Interviewer: Which surface of the target, a MerR-type helix-turn-helix protein from Actinomycetes, does this minibinder cover?

The target sequence is MRIGDLARSAGISTRLLRYYEEQGLITPERAGNGYRVYPESAVAEVARIRRLLAAGLPVRVIRDVLACVCGSDEDVEPCMAPALRAELLDLDRRADEILDQRAALRELVARVSTADRVASGNAVTATA

The starting binder is MSRRDMTPRERERLLDLANMLAFFLVDDDDDDDFDEADFAFMMSNLRRFFARVGSPEAARLFAERFRRALRRYRQ

The predicted pose of the binder on its target:
Amino acid sequence: MRIGDLARSAGISTRLLRYYEEQGLITPERAGNGYRVYPESAVAEVARIRRLLAAGLPVRVIRDVLACVCGSDEDVEPCMAPALRAELLDLDRRADEILDQRAALRELVARVSTADRVASGNAVTATA
Amino acid sequence: MSRRDMTPRERERLLDLANMLAFFLVDDDDDDDFDEADFAFMMSNLRRFFARVGSPEAARLFAERFRRALRRYRQ
């Protein structure tokens, strides 16, 4: 597919795709007619690049991860690099913190609602 | 919250974000339209980065690299 087709399929602008290309994160192949083409697997690769960028990985580390796919587009399963594993552990820890914050807020809301019912003079008939 | 030093990886990511934003803003390709969704993506990455490692040093480094990248890409 051409860059415009890749952009539409991946849900990203051609401008940002050209940035990825400049940074060596995606590499077009040459078609028999001499212009750049991308395999269909590039859609998934672009999506993975976006996730890795959103996870805070440097471009250089992302290139290493992509190279771990053995330099072949036939095997689209990524290698598990130590940097990816470390980022996943960090994301898991942060997710747990968010869940704890949510639980704490729910408990606080419940206390405020109970105090409001008592303060208003409405007996516990509201929800007990 | 207290300041903390950026790791080498975090510093590298900051510089990448500055380059990406500068490239996006001054791209000289006539056929590309400004894409609000991609701009929002970049801003989201910046917000997450600075929420994690924000400091006066990080802000100064970002601004310096961003300004440098703007000059580079305009040539």

Designer: It covers an arginine-rich stretch from I12 to E22 and a second patch from R50 to R60, using its first two helices and the acidic loop between them. All structures and binding effects here are model predictions, not experimental findings.

Interviewer: What happens with F23Q/D27E/D38N/R52F?

Designer: Predicted binding is far weaker, and no reliable pose emerges. In the parent, our best design so far, F23 lies against target R18, Y19 and E22, D27 pairs with R15 and R18, and D38 bonds to S13 and R50. Any of these could be the costly change.

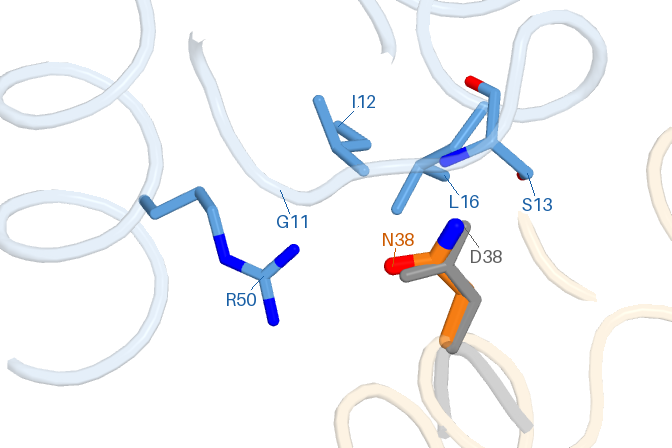
D38N, overlaid on the parent's pose near target S13 and R50, with the old side chain gray, the new one orange and target residues blue. In every panel, a dashed line is a polar contact in that particular model; only those that persist from model to model count as bonds in the text.

Interviewer: And D32G?

Designer: Predicted binding is essentially unchanged. Glycine gives up hydrogen bonds to target T14 and R15 and a salt bridge to R18, so these seem dispensable, perhaps because other loop aspartates also reach R18.

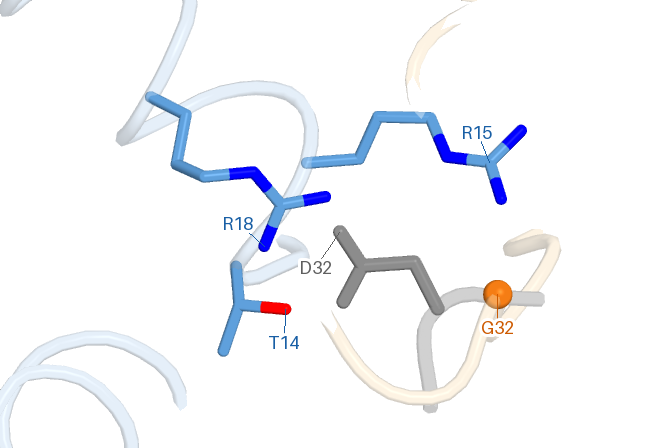
D32G beside target T14, R15 and R18.

Interviewer: How does R9M/F23R/F24V/R48L fare?

Designer: It is about level by the score. M9 keeps target P58 and adds E87, while V24 retains the backbone hydrogen bond to R15. R23 pairs with target E22 but sits near the like-charged R18, and L48 loses the bond to A54. Gains and losses may cancel.

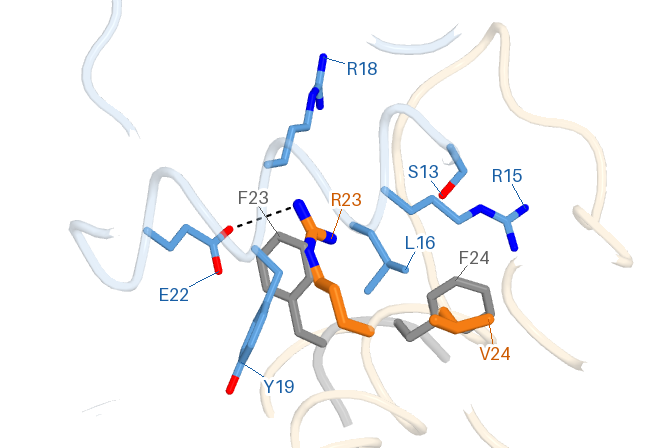
F23R and F24V near target R15, L16, R18, Y19 and E22.

Interviewer: What about D16L?

Designer: That swap is predicted to diminish binding, and the pose becomes uncertain. Binder D16 hydrogen-bonds to the backbone of target V59. Leucine cannot, which may leave that backbone group without a partner.

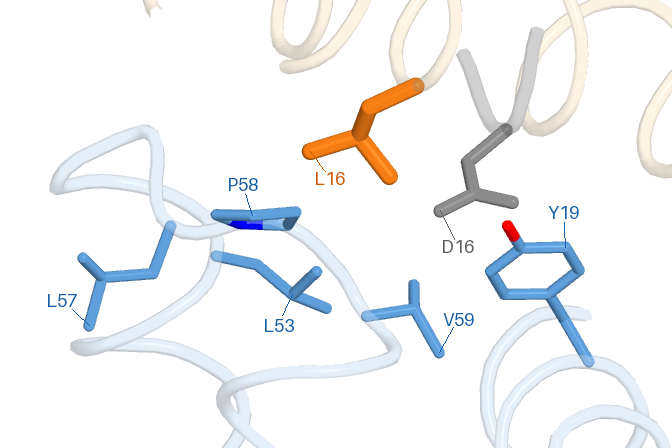
D16L near target L57, P58 and V59.

Interviewer: And R9Q/D16S/D38E/R52E?

Designer: Predicted binding is sharply reduced, with no trustworthy pose. The mutant alters both D16, at target V59, and D38, at target S13 and R50. Disturbing those polar anchors is a plausible cause, though the four swaps can't be separated.

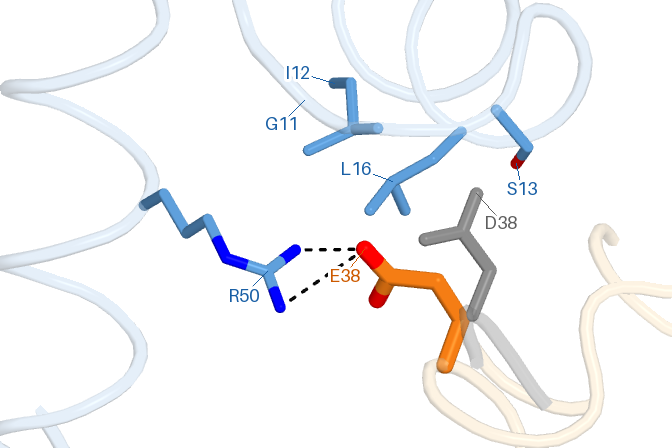
D38E near target I12, S13 and R50.

Interviewer: What does D35L do?

Designer: It is predicted to boost binding greatly, and this mutant becomes the parent. At the start of the binder's second helix, aspartate rested against target S13; leucine lies against R15 instead. Neighbouring binder F34 also settles onto target G11, I12 and S13. Leucine probably suits the hydrocarbon stem of the arginine and helps seat the loop.

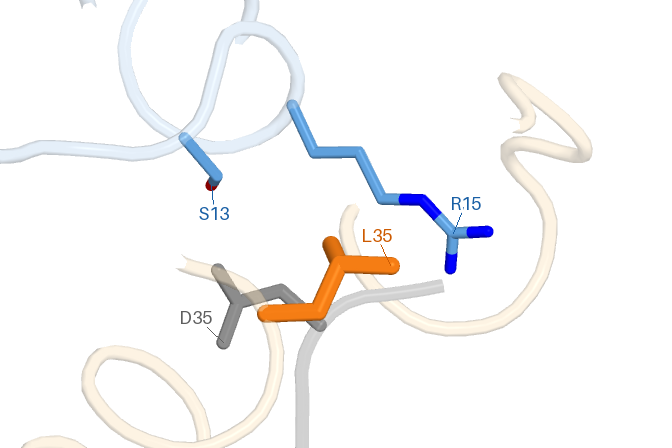
D35L beside target S13 and R15.

Interviewer: How about N19D?

Designer: Predicted binding hardly moves, so the parent stays. Binder N19 only grazes target Y19, whereas aspartate hydrogen-bonds to it, and binder M20 gains contact with L53. The new bond may merely replace one with water.

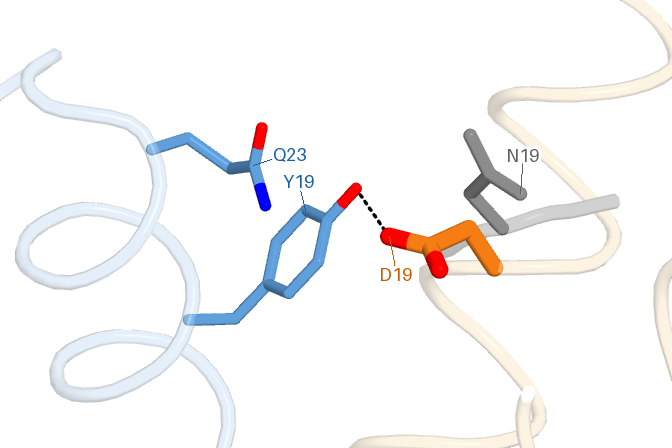
N19D near target Y19 and Q23.

Interviewer: What comes of D31V/F34Y/R52K/Y73M?

Designer: This mutant is far inferior by the score. Y34 keeps the ring's contacts and adds a hydrogen bond to the backbone of target R8, while K52 remains near R94. V31 and M73 lose only glancing contacts. None of that explains so large a drop.

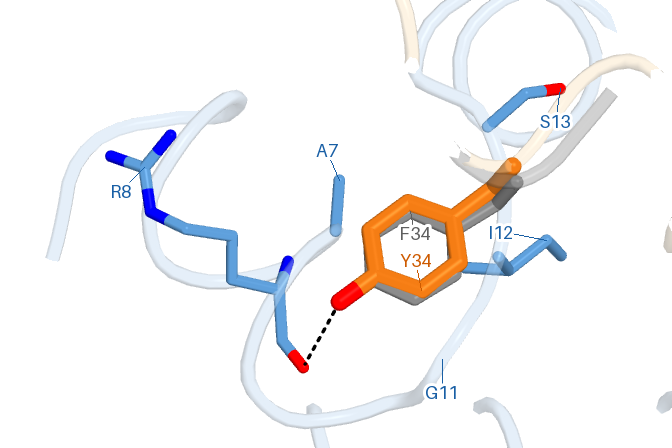
F34Y beside target R8, G11, I12 and S13.

Interviewer: And R13E?

Designer: Predicted binding stays about the same. In the binder's first helix, glutamate still touches target G56 but loses the packing and backbone hydrogen bond at L53. Even reversing the charge is tolerated.

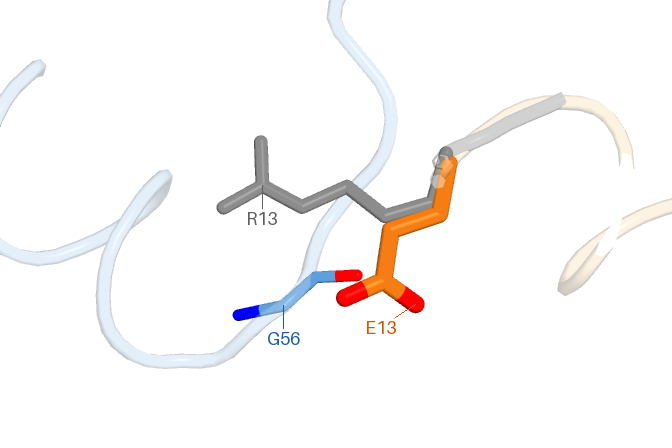
R13E beside target G56, with the parent overlaid on the new pose.

Interviewer: Where does E12W/M20L/L35Y/R52A land?

Designer: Predicted binding is weaker. W12 reaches target V61 but forfeits the salt bridge to R60, L20 loses target L16, and Y35 stays on R15. Elsewhere, binder D38 and F41 both let go of target R50. The lost salt bridges may matter, but no single swap can be blamed.

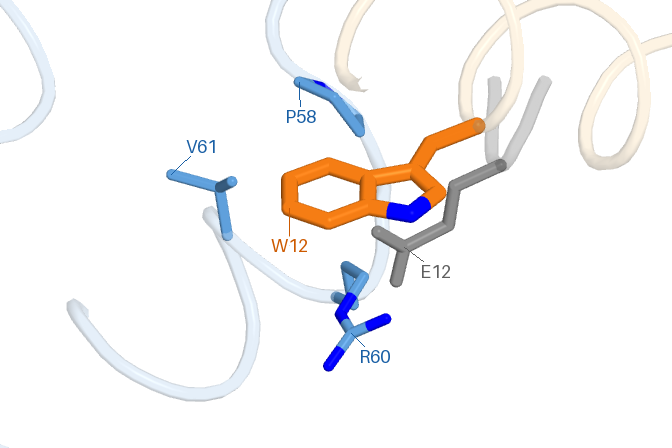
E12W near target P58, R60 and V61.

Interviewer: What about M42E?

Designer: Predicted binding is greatly reduced. Binder M42 only brushes target L16, and glutamate makes no lasting contact. Along the same helix, however, F41 loses target L53 and R48 loses its bond to A54. A charge in this nonpolar spot may unsettle how the helix sits.

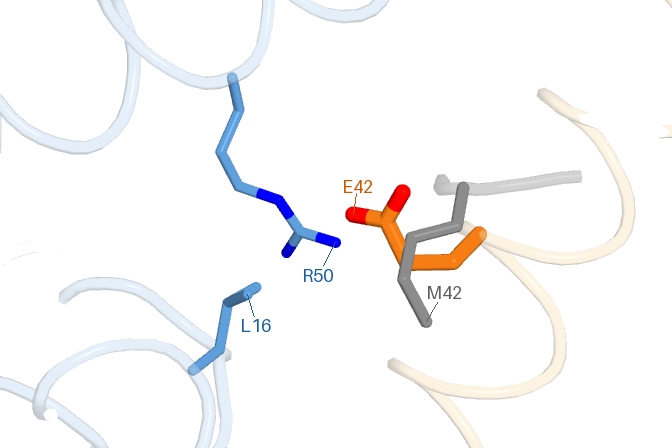
M42E near target L16 and R50.

Interviewer: And R48K?

Designer: Predicted binding is effectively unchanged. Lysine donates a hydrogen bond to the backbone of target A54, just as arginine does.

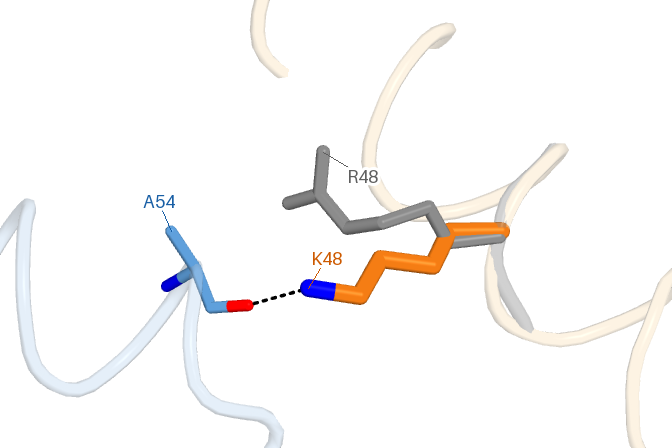
R48K beside target A54, with the parent overlaid on the new pose.

Interviewer: How does R9A/E12K/N19E/F24L turn out?

Designer: It is predicted to diminish binding severely, leaving no dependable pose. The parent's R9 rests on target P58, E12 pairs with R60, and F24 lies against R15 and L16. Lysine in place of E12 could be repelled by R60, though the other swaps may contribute.

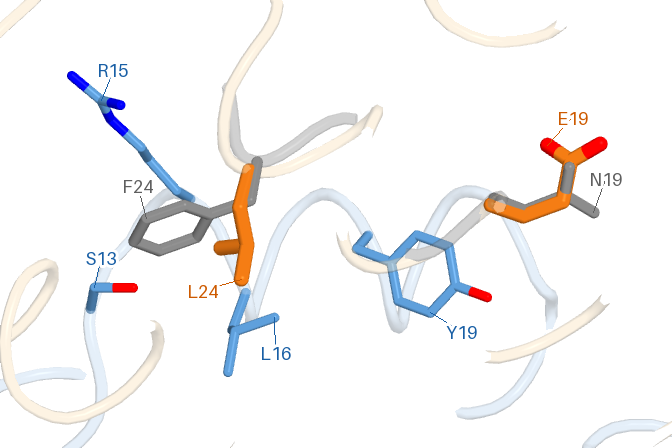
F24L and N19E near target R15, L16 and Y19, overlaid on the parent's pose.

Interviewer: What happens with R9I/F23Y/F41W/N45L?

Designer: Predicted binding is improved, and all four swaps pass into the new parent. I9 and Y23 keep their predecessors' contacts. W41 holds target R50 and L53 while trading A54 for L16, and L45 sits against A54, which asparagine only skimmed. Fuller coverage of this nonpolar patch may explain the gain, but the credit belongs to the group.

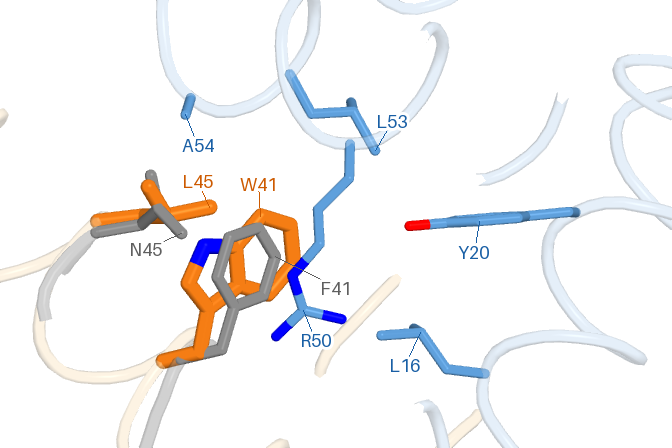
F41W and N45L near target L16, R50, L53 and A54.

Interviewer: And L25F/D27K/D28E/D38E?

Designer: That mutant is inferior by the score. K27 stays against target R15 but loses the salt bridge to R18. E38 keeps R50 and the backbone of S13, yet loses the bond to that serine's side chain. F25 and E28 remain marginal, so the two lost polar links are the likelier causes.

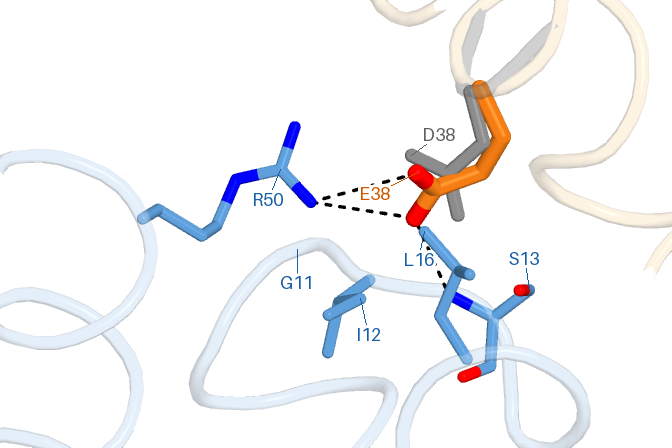
D38E near target S13 and R50, with the parent overlaid on the new pose.

Interviewer: What about R13Y/M20I/D32G/W41F?

Designer: Predicted binding is about equal to the parent's. Y13 spreads across target L53, G56, L57 and P58, while I20 loses L16, F41 keeps only R50, and G32 gives up little. Binder L45 picks up L53, so new packing may offset what is lost.

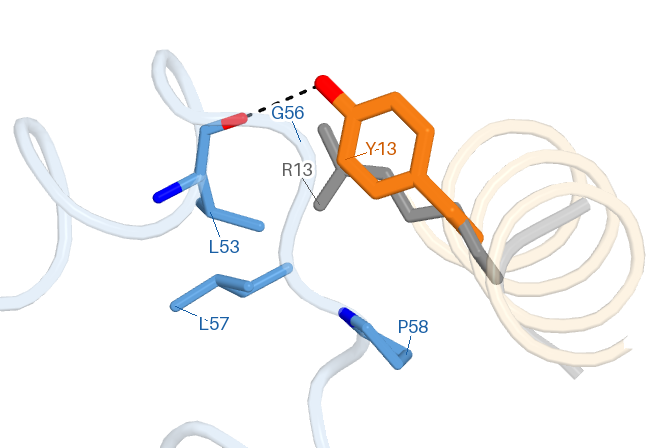
R13Y against target L53, G56, L57 and P58.

Interviewer: And R4E?

Designer: Predicted binding is practically unchanged. Near the binder's N-terminus, neither side chain makes persistent contact with the target.

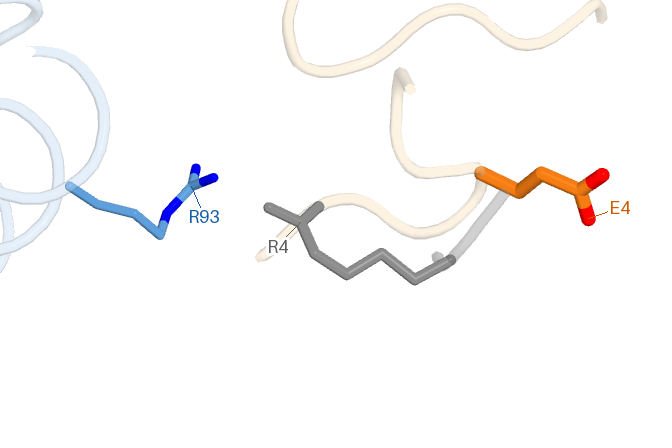
R4E with target R93.

Interviewer: Which design comes out best overall?

Designer: The one carrying R9I/F23Y/D35L/F41W/N45L. Its predicted binding is far stronger than the starting binder's, and its interface is confidently modelled.

Its sequence is MSRRDMTPIERERLLDLANMLAYFLVDDDDDDDFLEADFAWMMSLLRRFFARVGSPEAARLFAERFRRALRRYRQ

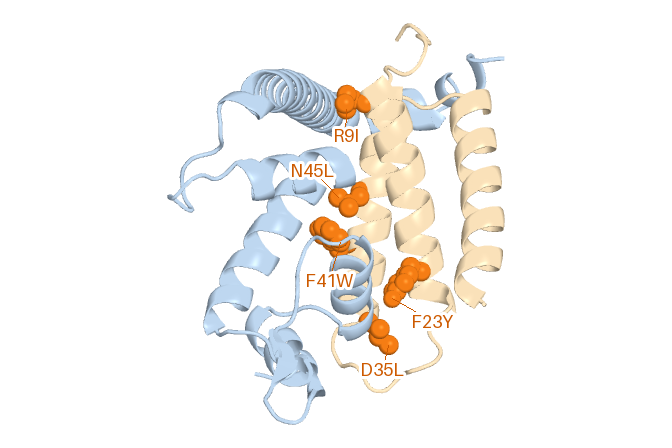
The final complex, with the target pale blue, the binder pale orange and side chains that differ from the start as orange spheres.

Interviewer: So what does this target want from a binder?

Designer: The predictions favor nonpolar packing framed by well-placed acids. The clearest single gain is leucine at binder position 35, against target R15, with F34 covering G11 to S13. Binder W41 and L45 suit the patch at target L16, L53 and A54, although they were favored within a group and F41 can serve in another combination. Binder M20, Y23 and F24 cover the target's R15 to E22 stretch.

Among the acids, the predictions favor keeping binder D16 for the backbone of target V59. On evidence from combined swaps, they also favor E12 for R60, D27 for R18, and D38 for S13 and R50. Binder positions 4, 13, 19, 32 and 48 tolerate the single swaps tried. They disfavor leucine at 16 and glutamate at 42 and, less certainly, lysine at 12 or 27, where it would face the target's arginines.